A loop tryptophan was the landmark of this site on an Actinomycetes phytanoyl-CoA dioxygenase family protein, with the helices and a strand of a 65-residue minibinder gathered around it. All structures and changes in binding here were predicted, not measured.

Target sequence: MDNGFTFTGEVIAEEKAFYERNGFIVYRQFVPESQVAALSDDAMARQQELRDGAGLADEDTVAPRSVLPNGDELWHRLNYFTEYSKTADEISRSEDISTVRQGLGGPDYWLLRDSMHGAIWQVKTGDRDSKYKEIRWHQDFGGGHSLSPAFTAGLYLHDSNRSNGCLAVIPMSHRWPLRSLPRERYYVEVRAGDLICHHELLFHGSEAMRRETDFRATLYFYFCSGEIPEERRAFASEEELKSIRNLFTDGENS

Starting binder: MVFIKAGSKYLKVIVILDGERKEYKIEKKSDDVFDILDNVDEALLEEYGYTEEDLDKAIVIIQQI

That tryptophan, Trp176, touched the binder's Val40, Asp41, Leu44, Leu55, Val60 and Ile62. Nearby, the target offered nonpolar surface at Trp137, Ile170, Leu178 and Phe203, and positive charge at Arg179 and Arg183. Below, residues numbered above 100 belong to the target and the rest to the binder. The parent means the best design so far.

Trial 1 changed phenylalanine 3 to tyrosine and was predicted to strengthen binding. Both rings lay against the target's Arg136 and His138, so the contacts did not explain the gain, though a hydroxyl may suit those polar neighbors. This loop mutation was kept.

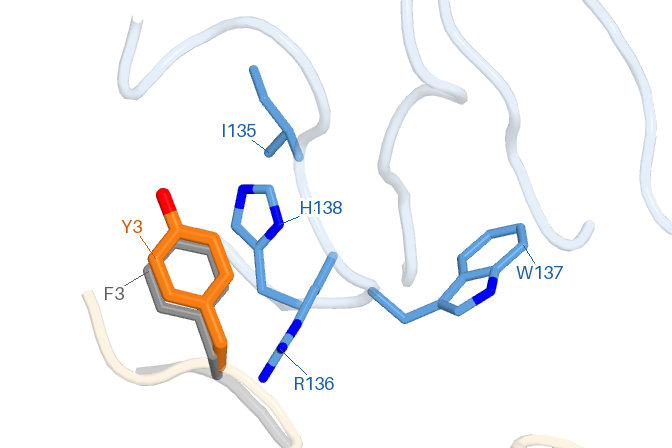
Phenylalanine 3 to tyrosine, with the old side chain gray, the new one orange, and target residues including Arg136 and His138 blue. Dashes in these pictures mark polar contacts in a single prediction; only those that persist from model to model count as bonds in the text.

In trial 2, aspartate 41 to lysine ranked worse than the parent. From the first helix, aspartate had touched Trp176, Pro177 and Leu178 and hydrogen-bonded to the Leu178 backbone. Lysine reached only Arg179 in a shifted pose, suggesting that losing the hold on this loop was costly.

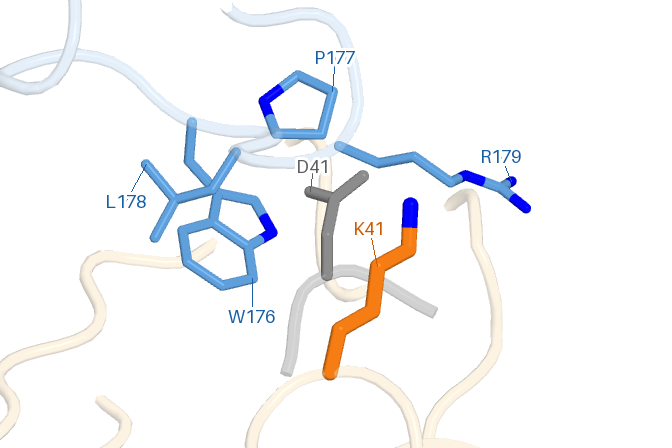
Aspartate 41 to lysine, beside target residues Trp176 through Arg179.

Leucine 45 to tryptophan, in trial 3, was computed to be highly unfavorable. Leucine had rested against Arg179 from the first helix, while the variant could not be placed reliably. The indole may have been too bulky.

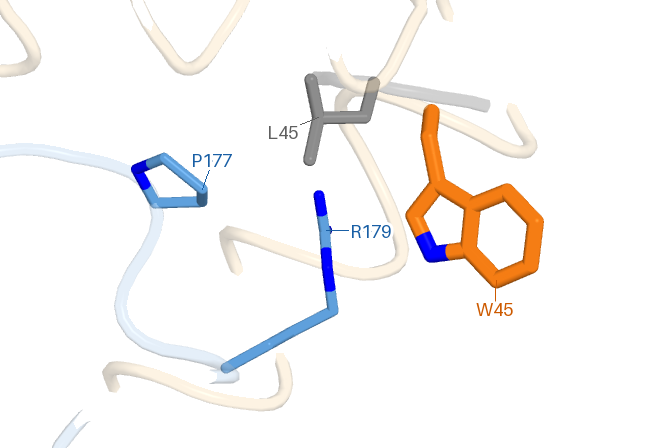
Leucine 45 to tryptophan, near target Pro177 and Arg179.

Trial 4, glutamate 52 to leucine, was expected to give a weaker binder. This second-helix glutamate had touched Pro177 and formed a salt bridge with Arg179. Leucine still met the arginine but could not pair with its charge, and the binder shifted.

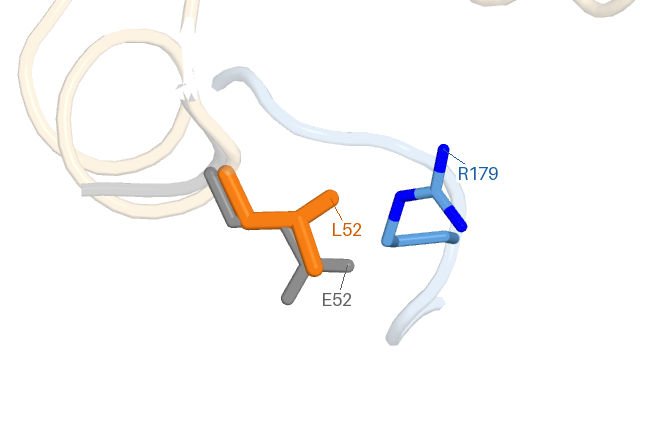
Glutamate 52 to leucine by target Arg179, with the old binder overlaid on the new pose.

Trial 5 took glutamate 52 to glutamine and also ranked worse. Glutamine hydrogen-bonded to Arg179, but the salt bridge disappeared, as did Asp41's bond to Leu178. Since similar size and polarity were not enough, the negative charge probably mattered. Glu52 stayed.

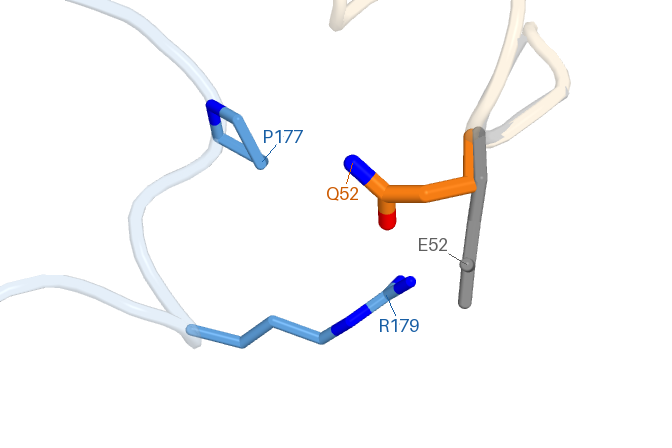
Glutamate 52 to glutamine by target Pro177 and Arg179, with the old binder overlaid on the new pose.

Trial 6 combined valine 2 to phenylalanine, leucine 37 to tyrosine and aspartate 56 to tryptophan, and was predicted to weaken binding greatly. In the parent, Val2 had grazed His138, Leu37 had nestled against Leu178 and Phe203, and Asp56 had paired with Arg175. No dependable complex emerged. Crowding or the lost charge could have contributed, but no single mutation could be blamed.

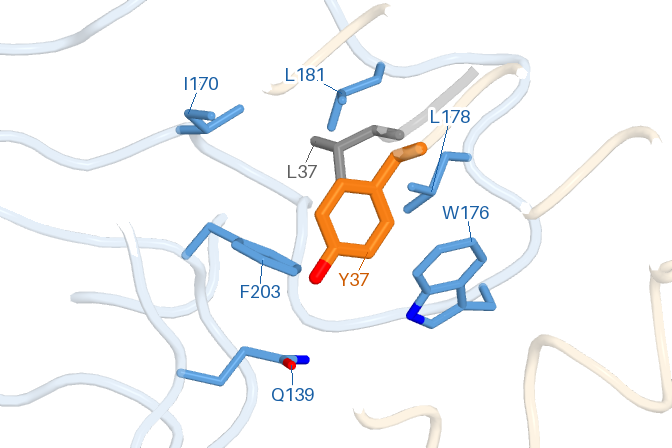
Leucine 37 to tyrosine near target Leu178 and Phe203, with the variant overlaid on the earlier pose.

Alanine 6 to glutamate, valine 33 to isoleucine and glutamine 64 to aspartate were together computed to be favorable in trial 7. Position 6 still only brushed Arg136, and position 64 still had no lasting contact. Ile33, in the first helix, kept valine's partners, Trp137 and Ile170, perhaps filling the space better. Elsewhere, Ile65 gained contact with Trp137 and Phe203, although Lys28 approached the like-charged Arg136. The credit could not be divided, and all three mutations entered the parent.

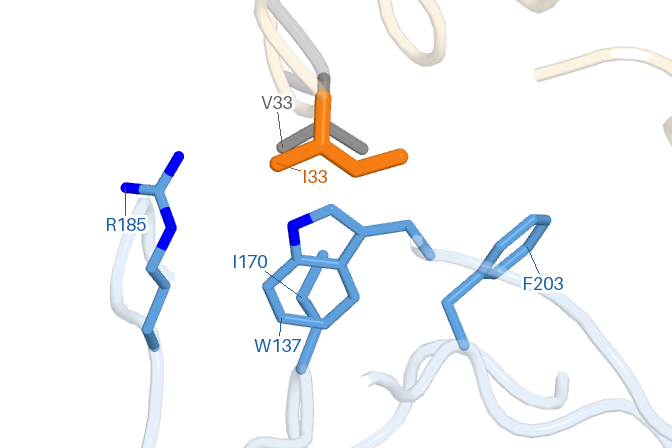
Valine 33 to isoleucine, beside target Trp137 and Ile170.

Trial 8 changed isoleucine 33 to leucine and ranked worse than this new parent. Trp137 and Ile170 remained in contact, but Val40 traded Trp176 for Leu178, and Asp41 lost its bond to the Leu178 backbone. The different branching may have altered how the helix sat.

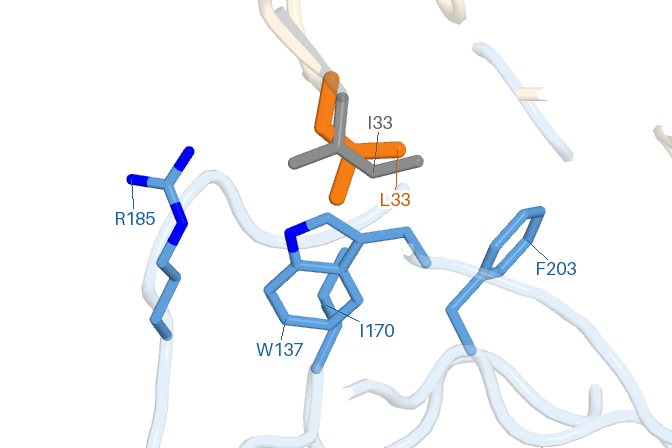
Isoleucine 33 to leucine, beside target Trp137 and Ile170.

A weaker binder was expected from trial 9, which joined aspartate 41 to methionine, isoleucine 62 to valine and aspartate 64 to tyrosine. Methionine gave up the Trp176 contact, the Leu178 hydrogen bond and the Arg179 salt bridge that Asp41 made in this parent. The shorter Val62 kept its backbone bond to Gln139 and its Phe203 contact but lost Trp176. Tyr64 gained contacts with Arg136 and Trp137 in the shifted pose, apparently too little compensation.

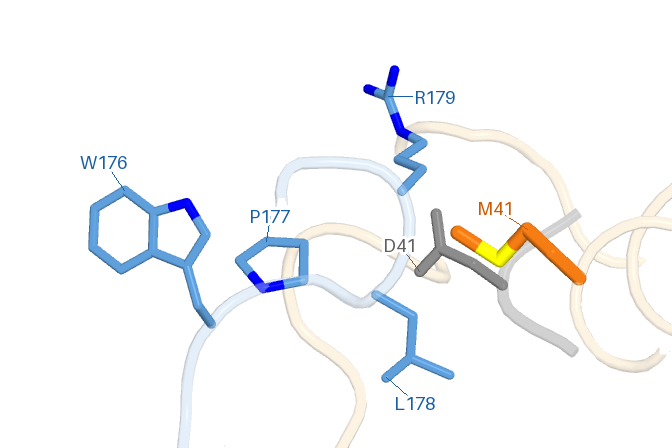
Aspartate 41 to methionine, beside target residues Trp176 through Arg179.

Trial 10 made three mutations, isoleucine 33 to tryptophan, glutamate 46 to tyrosine and leucine 55 to isoleucine, and ranked far worse. The original residues had respectively touched Trp137 and Ile170, paired with Arg179, and leaned on Trp176 and Pro177. The variant's placement was too uncertain to interpret, though an oversized residue at 33 was one plausible cause.

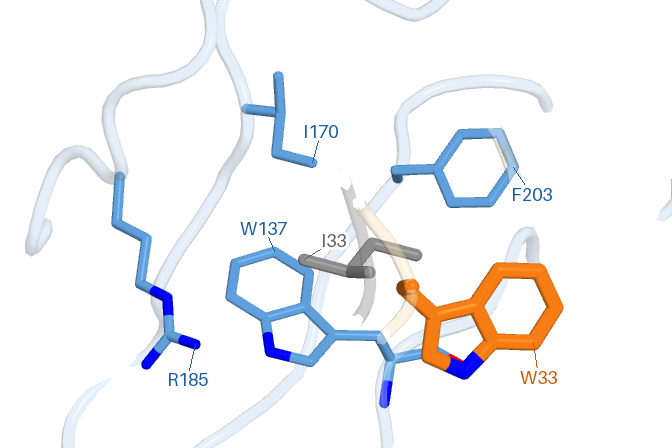
Isoleucine 33 to tryptophan, near target Trp137, Ile170 and Phe203.

Leucine 37 to arginine was predicted to weaken binding in trial 11. This first-helix position kept its contact with Phe203 but lost Leu178, and Asp41's hydrogen bond went too. A charged group probably suited this greasy patch poorly.

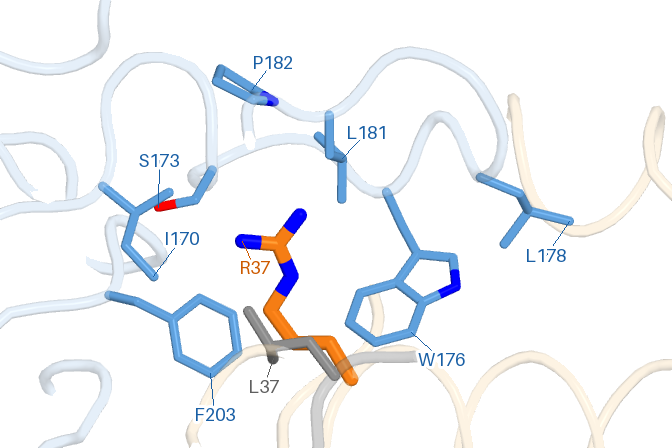
Leucine 37 to arginine, among target Trp176, Leu178, Leu181 and Phe203.

Trial 12, comprising isoleucine 33 to valine, aspartate 41 to valine and isoleucine 65 to alanine, was computed to be strongly unfavorable. Position 33 kept its partners, but Val41 lost Trp176 and aspartate's polar bonds. Ala65 let go of Arg136, Trp137 and Phe203, and the binder moved. Loosening separate anchors at once may explain the size of the drop.

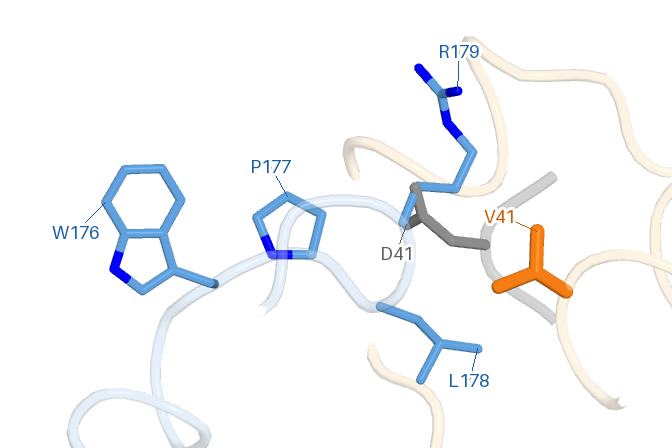
Aspartate 41 to valine, beside target residues Trp176 through Arg179.

With isoleucine 61 to leucine, trial 13 ranked about the same, and the parent was retained. Both versions of this strand residue only skimmed Gln139 and Leu201, with leucine also grazing Phe141, so little seemed to depend on its branching.

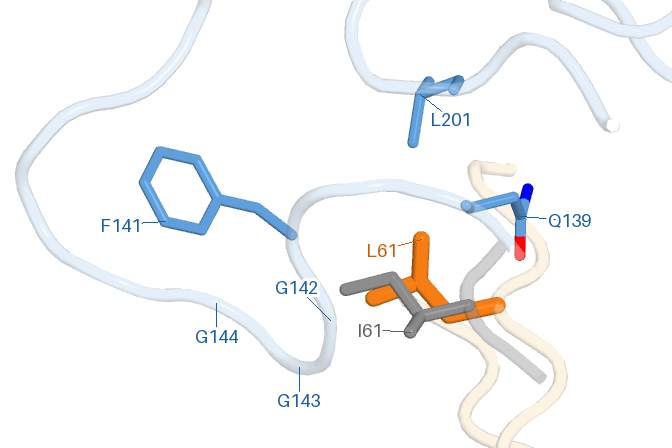
Isoleucine 61 to leucine, near target Gln139, Phe141 and Leu201.

Trial 14 brought methionine 1 to valine, aspartate 32 to tyrosine and leucine 37 to valine, and was expected to yield a weaker binder. Position 1 made only glancing contacts either way. Tyr32 forfeited a salt bridge with Arg185, while Val37 touched Leu178 and Leu181 but no longer Phe203. Either loss could have mattered.

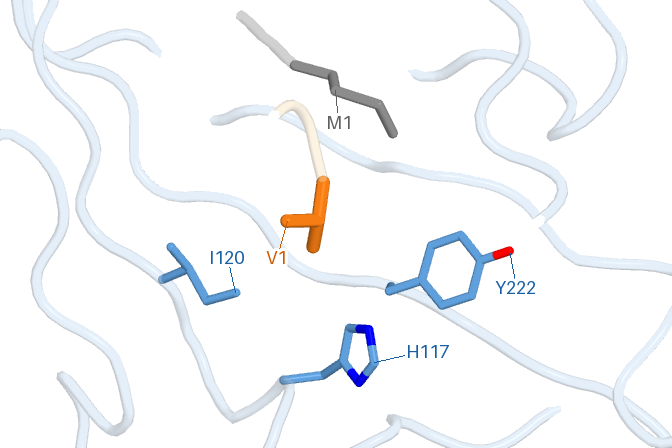
Methionine 1 to valine near target His117, Ile120 and Tyr222, with the old binder overlaid on the new pose.

Trial 15 repeated aspartate 41 to lysine and was predicted to strengthen binding. Lysine gave up aspartate's bonds to Leu178 and Arg179, but lay along Trp176 and Pro177 and hydrogen-bonded to the Pro177 backbone. Asp56 picked up a salt bridge with Arg179, while Asp32 lost its own with Arg185. Unlike in trial 2, the parent carried the trial 7 mutations and the pose held, so lysine's value apparently depended on its surroundings. It was kept.

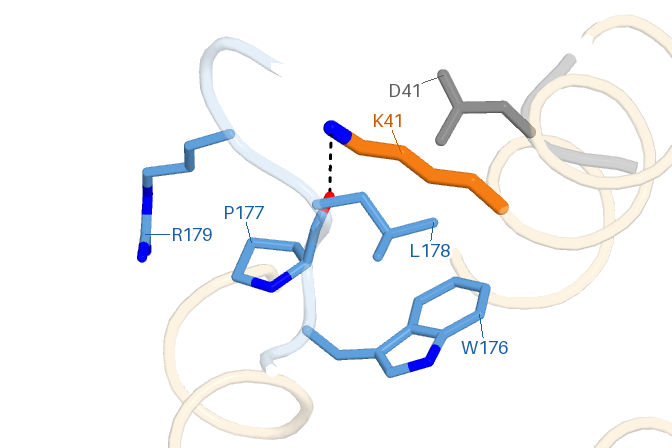
Aspartate 41 to lysine, beside target residues Trp176 through Arg179.

That design was the best overall, carrying Tyr3, Glu6, Ile33, Lys41 and Asp64. It ranked far better than the start, and its interface was predicted with confidence.

Final binder: MVYIKEGSKYLKVIVILDGERKEYKIEKKSDDIFDILDNVKEALLEEYGYTEEDLDKAIVIIQDI

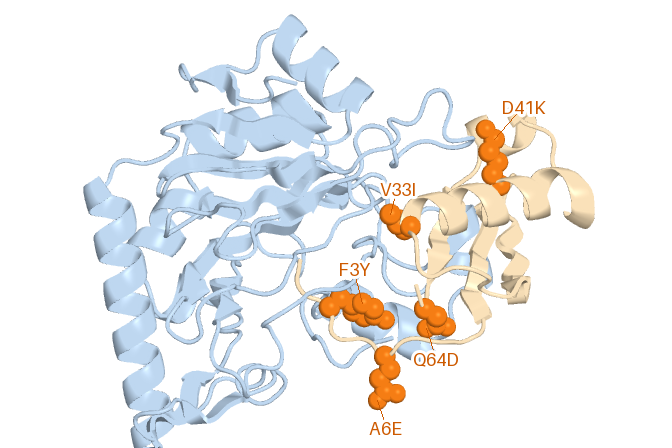
The final complex, with the target pale blue, the binder pale orange and side chains that differ from the start as orange spheres.

For this target, the predictions favored nonpolar cover over Trp176 and Phe203, supplied by the binder's Leu37, Val40, Leu55, Ile62 and Ile65, with isoleucine preferred to leucine at 33 against Trp137 and Ile170. Backbone bonds from Val60 and Ile62 to Gln139 secured the strand. Acidic residues faced the arginines, with Glu52 and Asp56 at Arg179 and Asp38 at Arg183, though only Glu52 was tested alone. Position 41 did best when it both touched Trp176 and hydrogen-bonded to that loop's backbone, which lysine managed only in the later parent. The predictions argued against neutralizing Glu52, placing arginine at 37 or tryptophan at 45, and introducing several large aromatics at once.